Researcher: The target is a DUF4060 family protein: MRLIIRGEVTPTERIAINEALEAHKKKYNRTGIIVSHKIKIGKNIYPVEIENCRKSYMVTLRNKRQRL

The starting nanobody, numbered sequentially like the target, is: QGQLVESGGGLVQPGGSLRLSCADAGSIRDYYAMGWYRQAPGKERELVARIYSDGSTDYADFVKGRFTISRDNAKSTLYLQMNSLKPEDTAMYYCAKILQYDDGPSKIYWGQGTRVTVSA

Structure prediction before any mutation:
């Protein structure tokens, strides 16, 4: 199963995303559902949006400072 | 509320093209994204393509390059242009309108679907 992250993320952000993905798999592991999880990165809390797209997980870390 | 009506499905040969349409008859304009999903017999529903309110798009790995999602806001209609169709593209295709929440599952409004059959 591939991981597709929309946008650019730091290694620290990627670690937090992978933790949220494991939690998502335990509760929501099926297609056709889009779920936002609150994750802590440093001292800030961000929504991370996760969807099982059958052959990939699509992930968006929202409300962080945009990179190119 | 939020009635979505798909059309444009049908029977085509491999290599053929179809254009799916999704008329959004509902009044909800403040949405996060619209998309096309498909479900083949005995399989789970899967994302095909998504277009966000800012106009950006995403495609599932298996269809990128062959399909193009677009939206005509004046007609309140979502499209999926499907080229170079393969037998594995045979499925029921559903239009979706997605409202976003900051925590928990998003609300998704589904259409009834239109059938696409690709066979010789």
């Amino acid at each position: 199963m591939r991981l597709i992250i929309r946008g650019e993320v730091t290694p620290t952000e990627r670690i937090a995303i992978n933790e949220a993905l494991e939690a998502h798999k335990k509760k929501y592991n099926r297609t056709g559902i889009i779920v936002s999880h609150k994750i802590k990165i440093g001292k800030n809390i961000y929504p991370v949006e996760i969807e099982n797209c059958r052959k990939s997980y699509m992930v968006t870390l929202r409300n962080k400072r945009q990179r190119l | 509320q939020g009635q979505l009506v798909e059309s444009g499905g049908g029977l085509v040969q491999p290599g053929g093209s179809l254009r799916l349409s999704c008329a959004d008859a509902g009044s909800i304009r403040d949405y996060y994204a619209m998309g096309w999903y498909r479900q083949a017999p005995g399989k789970e529903r899967e994302l095909v393509a998504r277009i966000y309110s800012d106009g950006s798009t995403d495609y599932a790995d298996f269809v990128k390059g062959r399909f193009t999602i677009s939206r005509d806001n004046a007609k309140s209609t979502l499209y999926l242009q499907m080229n170079s169709l393969k037998p594995e593209d045979t499925a029921m295709y559903y239009c979706a309108k997605i409202l976003q929440y900051d925590d928990g599952p998003s609300k998704i409004y589904w259409g009834q679907g239109t059938r696409v059959t690709v066979s010789a």

Modeller: All structures and binding effects here are computed predictions, not measurements.

Researcher: Take Q100R and G104E in CDR3. Binder Gln100 hydrogen-bonds to target Glu49 and Arg62, while binder Gly104 pairs backbone to backbone with target Ser36. Which binds more strongly, this variant or the starting baseline?

Modeller: The baseline is predicted to, by far. The variant has no reliable pose. Arginine may be repelled by target Arg62, or glutamate may disturb the backbone pairing.

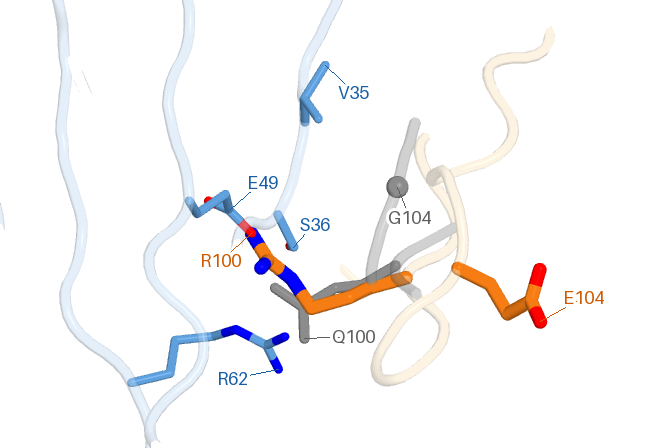
Q100R and G104E overlaid on the baseline pose, with old side chains gray, new ones orange, and target Val35, Ser36, Glu49 and Arg62 blue. These views use one predicted model apiece and draw its polar contacts as dashes; the text follows the consensus of the predictions, so the two can differ.

Researcher: In which direction do Q100F, D102I and G104E push binding? Binder Asp102 forms a salt bridge with target Arg62.

Modeller: Steeply downward in the prediction, with no dependable pose. Hydrophobic side chains cannot supply the polar bonds to target Glu49 and Arg62, though G104E may share the blame.

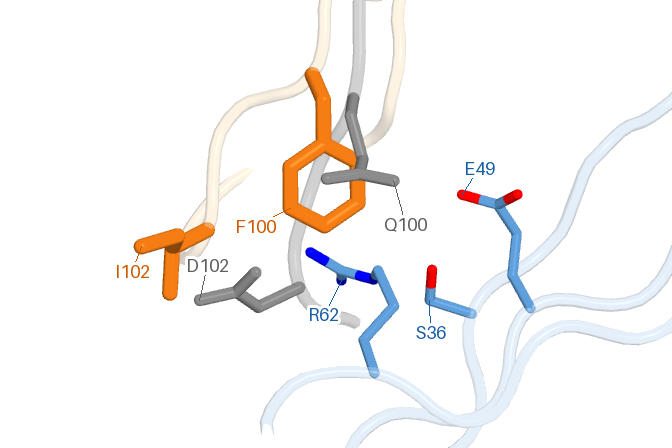
Q100F and D102I on the baseline pose, with target Ser36, Glu49 and Arg62.

Researcher: In CDR2, binder Arg50 makes a salt bridge with target Glu51, and binder Tyr52 rests against target Arg6. Are R50Y and Y52K, together with D102G, likely to strengthen binding?

Modeller: No, they are expected to weaken it greatly. The new contacts are uncertain, but removing salt bridges and placing lysine near target Arg6 could both hurt.

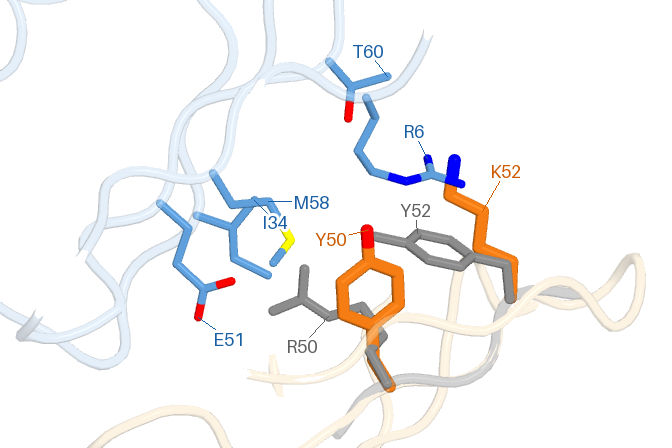
R50Y and Y52K on the baseline pose, with target Arg6, Glu51 and Met58.

Researcher: Q100D and P105E replace the binder's hydrogen-bonding glutamine and a proline lying against target Tyr28. Would swapping the baseline for this variant improve our hit?

Modeller: No, it is a large predicted setback, without a convincing pose. Aspartate may repel target Glu49, and losing proline may loosen the loop.

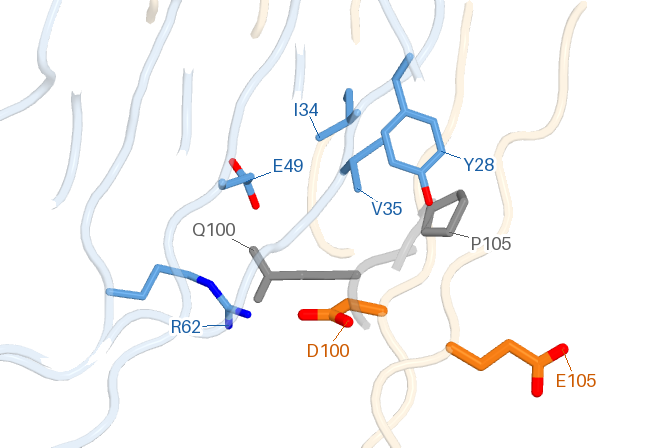
Q100D and P105E on the baseline pose, with target Tyr28, Glu49 and Arg62.

Researcher: Binder Arg29 and Tyr31, in CDR1, make no lasting target contact, unlike Gln100. Weaker or stronger: the binder with R29D, Y31F and Q100R?

Modeller: Weaker, as modelled, and its placement is unresolved. Arginine near target Arg62 is again a suspect, though the CDR1 substitutions could act indirectly.

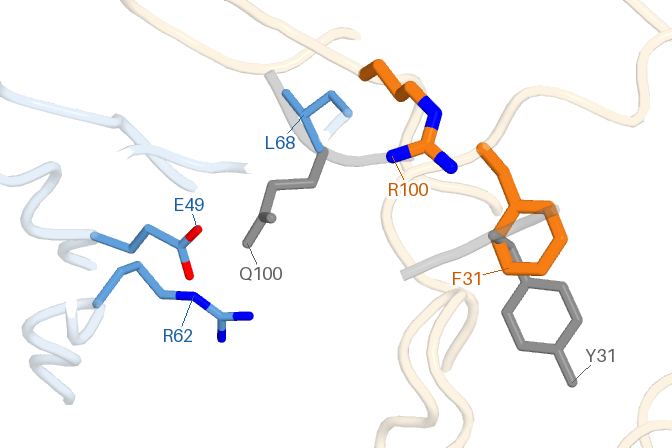
Q100R and Y31F, with target Glu49, Arg62 and Leu68.

Researcher: Q100Y and G104E alter the binder residues bonded to target Glu49, Arg62 and Ser36. How does this variant compare with the baseline?

Modeller: It is predicted to bind far worse, and no clear pose emerges. An aromatic ring may fit poorly between those charges, or the loop may need glycine's flexibility.

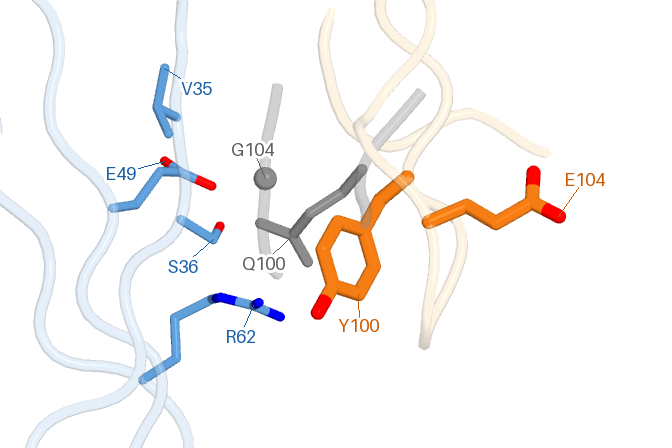
Q100Y and G104E on the baseline pose, with target Ser36, Glu49 and Arg62.

Researcher: In CDR3, binder Ile98 contacts target Ile34, and binder Asp103 lies against target Lys38. Rank the variant with I98W, Q100Y and D103N against the baseline.

Modeller: The baseline is computed to bind much more strongly. The variant cannot be placed with confidence. Tryptophan might crowd target Ile34, while asparagine gives up a negative charge near target Lys38, but Q100Y may also matter.

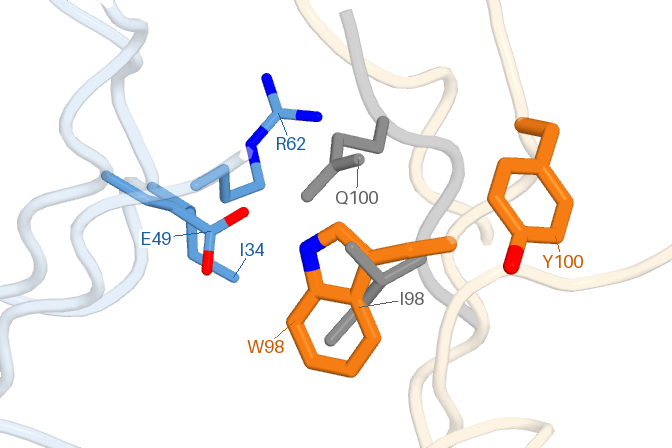
Q100Y and I98W on the baseline pose, with target Ile34, Glu49 and Arg62.

Researcher: I98L and G104S change the binder residues that meet target Ile34 and Ser36. Which way do they push binding?

Modeller: Sharply downward, by prediction, leaving no trustworthy pose. Both are modest chemical changes, which suggests that isoleucine's branching, glycine's backbone freedom or both are important to the fit.

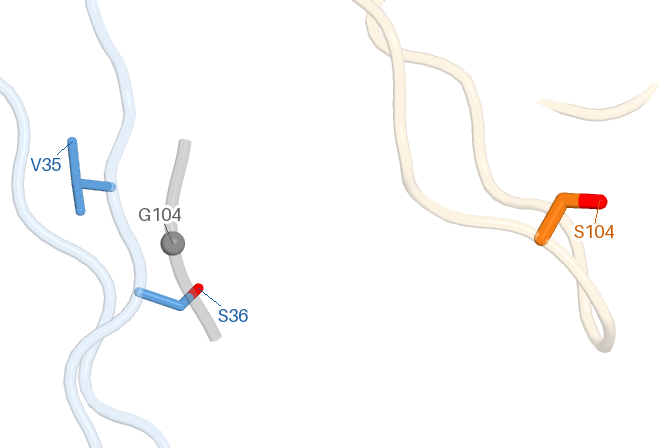
G104S on the baseline pose, with target Val35 and Ser36.

Researcher: Binder Asp58, in CDR2, forms a salt bridge with target Arg6 and touches target Met58. Is D58N likely to strengthen binding when combined with Q100F and D102E, beside target Arg62?

Modeller: No, the prediction is weaker binding, with uncertain contacts. D102E preserves its charge, so the lost charge at binder position 58 or the lost hydrogen bonds at 100 seem likelier causes.

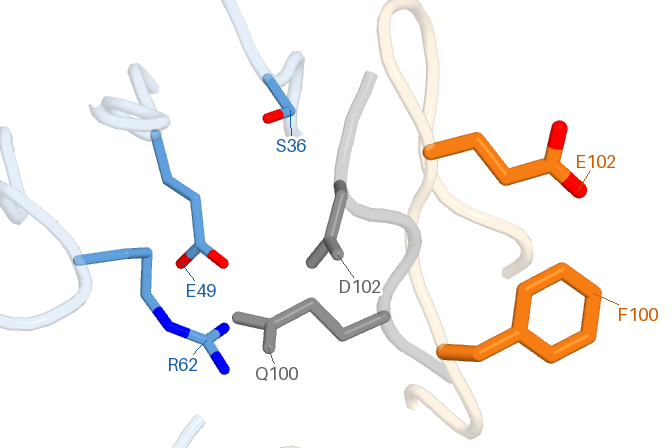
D102E and Q100F, with target Ser36, Glu49 and Arg62.

Researcher: Binder Tyr52 touches target Arg6, and the backbone of binder Tyr101 hydrogen-bonds to target Ser36 and Arg62. Would adopting Y52F and Y101L improve our hit?

Modeller: No, it is modelled as a major setback, with no settled pose. The old contacts don't readily explain this, since phenylalanine keeps the ring and leucine keeps the backbone groups.

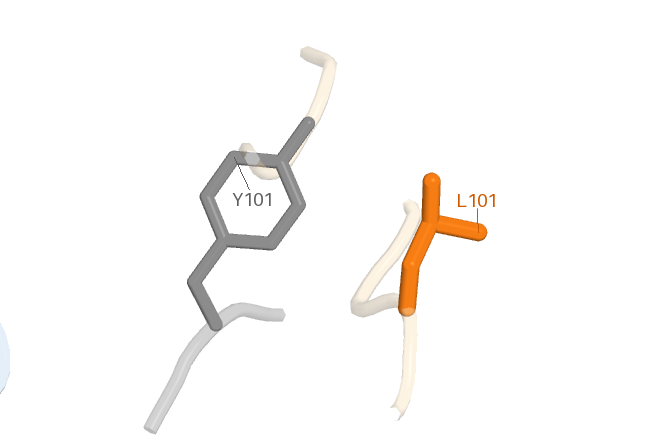
Y101L on the baseline pose, with no target residue near enough to draw.

Researcher: Weaker or stronger with R50Y, D58N and Y59F? Binder Arg50 and Asp58 pair with target Glu51 and Arg6, while binder Tyr59 has no persistent contact.

Modeller: Much weaker in the prediction. No reliable pose shows the new contacts, but neutralizing these CDR2 salt bridges is a plausible cause.

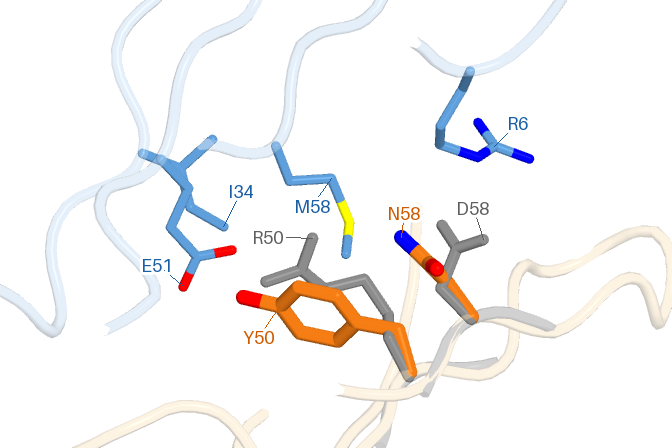
D58N and R50Y on the baseline pose, with target Arg6, Glu51 and Met58.

Researcher: Binder Ser106 pairs backbones with target Ile34, as binder Gly104 does with target Ser36. Following R50S, G104R and S106I, how does the variant compare?

Modeller: Its computed binding is far worse and its pose is unclear, so the starting design is still the baseline. Bulkier residues may distort the paired stretch of CDR3, and serine cannot make the salt bridge to target Glu51.

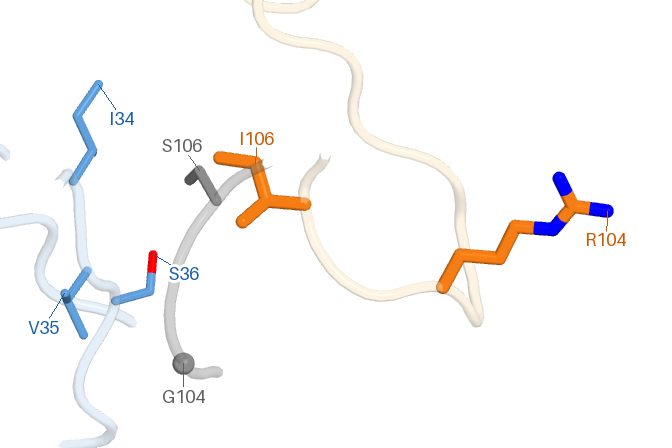
S106I and G104R on the baseline pose, with target Ile34, Val35 and Ser36.

Researcher: Binder Asp58 and Asp102 pair with target Arg6 and Arg62, while binder Arg29 has no regular partner. Which binds more strongly, the baseline or the variant with R29S, D58Y and D102E?

Modeller: The variant is predicted to be far stronger, and it becomes the baseline. Binder Tyr58 now lies against target Ile4 and Met58. Binder Glu102 only grazes target Ser36, Lys38, Pro47 and Arg62, and binder Ser29 makes no lasting contact. A ring covering that hydrophobic patch may outweigh the lost salt bridges, though no substitution is tested alone.

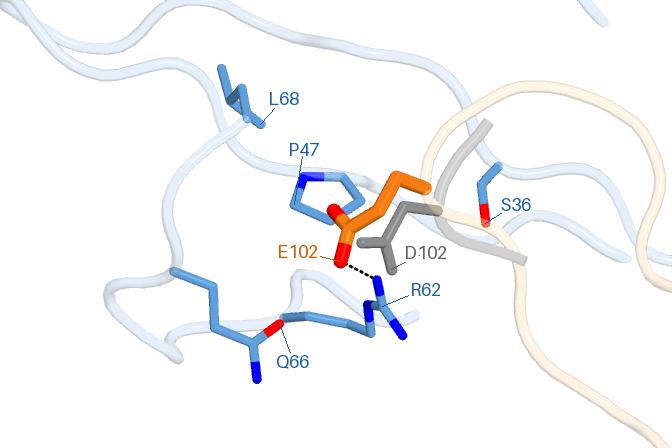
D102E, with target Ser36, Pro47 and Arg62.

Researcher: Binder Tyr32, in CDR1, touches and hydrogen-bonds to target Glu49, and the backbone of binder Tyr101 bonds to target Ser36. In which direction do Y32R and Y101H push binding?

Modeller: Upward, as modelled, so both join the baseline. Binder Arg32 forms a salt bridge with target Glu49 and leans on target Arg62, while binder His101 keeps the backbone bond. Binder Glu102 now contacts target Pro47 and hydrogen-bonds to target Asn63, though binder Gln100 loses its packing against target Arg62. The gains may offset the cost of placing a positive charge close to target Arg6 and Arg62.

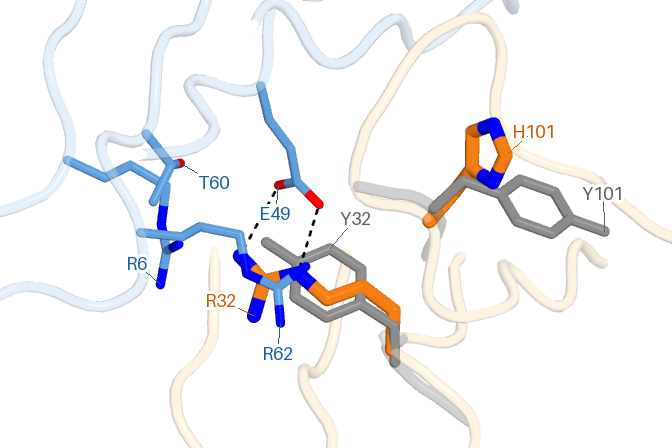
Y32R and Y101H, with target Arg6, Glu49 and Arg62.

Researcher: Binder Arg32 holds that salt bridge, and binder Ser106 both touches target Ile34 and pairs with its backbone. Are R32G and S106D likely to strengthen binding?

Modeller: No, they are expected to weaken it severely, with no dependable pose. Glycine cannot reach target Glu49 with a side chain, and aspartate probably sits poorly against hydrophobic target Ile34.

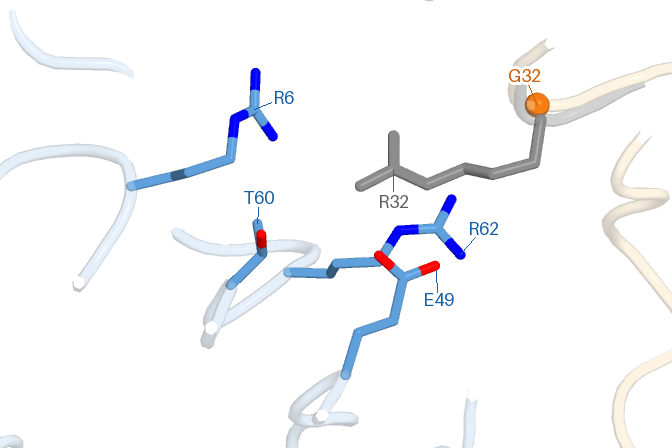
R32G on the baseline pose, with target Arg6, Glu49 and Arg62.

Researcher: Binder Ser56, in CDR2, hydrogen-bonds to target Arg6, and binder Gly104 still pairs with target Ser36. Would switching to S56G and G104I improve our hit?

Modeller: No, it is a predicted setback, and the pose shifts. Binder Gly56 only brushes target Arg6, and the backbone of binder Ile104 bonds to target Arg62 instead. New contacts include a salt bridge from binder Asp54 to target Arg6, but binder Arg32 loses its packing on target Arg62, and binder Gln100 its hydrogen bond there. The shifted arrangement apparently cannot make up for the original backbone pairing.

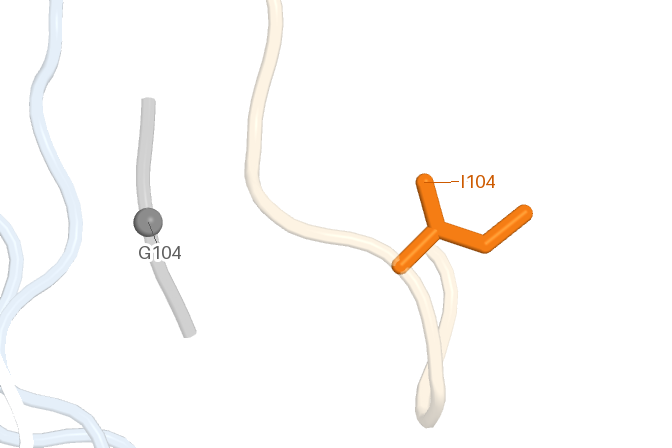
G104I, with the old binder overlaid on the new pose and no target residue near enough to draw.

Researcher: Binder Glu102 meets target Pro47 and Asn63, and binder Gly104 bonds to target Ser36. Weaker or stronger with E102S and G104H?

Modeller: Far weaker, by prediction. Neither new residue keeps a steady contact. Binder His101 loses its bond to target Ser36 and binder Asp103 leaves target Lys38, although binder Glu44 gains hydrogen bonds to target Thr31. This suggests that part of CDR3 peels away.

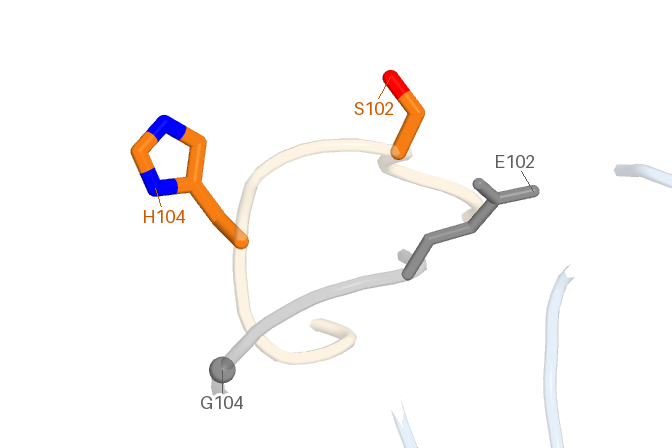
E102S and G104H, with the old binder overlaid on the new pose and no target residue near enough to draw.

Researcher: Which design is best overall?

Modeller: The one carrying R29S, Y32R, D58Y, Y101H and D102E. It is predicted to bind far better than the start, with moderate confidence in its interface: QGQLVESGGGLVQPGGSLRLSCADAGSISDYRAMGWYRQAPGKERELVARIYSDGSTYYADFVKGRFTISRDNAKSTLYLQMNSLKPEDTAMYYCAKILQHEDGPSKIYWGQGTRVTVSA

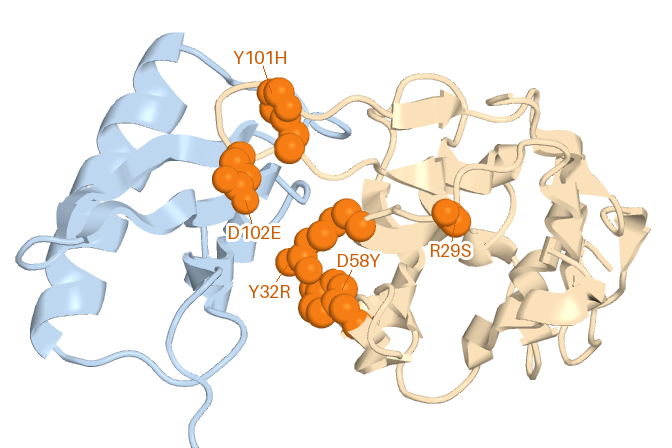
The final complex, with the target pale blue, the binder pale orange and side chains that differ from the start as orange spheres.

Researcher: What does this target want from a binder?

Modeller: The predictions favor a CDR3 that pairs with the target strand at Ile34 and Ser36, through the backbones of binder residues 101, 104 and 106. Around it, binder Ile98 and Ile108 cover target Ile34, binder Pro105 meets target Tyr28, and binder Gln100 and Glu102 hydrogen-bond to target Arg62 and Asn63.

They also favor an aromatic ring at binder position 58, over target Ile4 and Met58, and complementary charges: binder Arg32 and Arg50 facing target Glu49 and Glu51, and binder framework Glu46 and Asp61 facing target Arg54 and Arg2.

They argue against replacing binder Gly104, putting charged or aromatic residues at 100, neutralizing Arg50, or reshaping Ile98 or Ser106. Every such variant is predicted to bind worse, though each carries other substitutions too, so the preference at any one position remains an inference.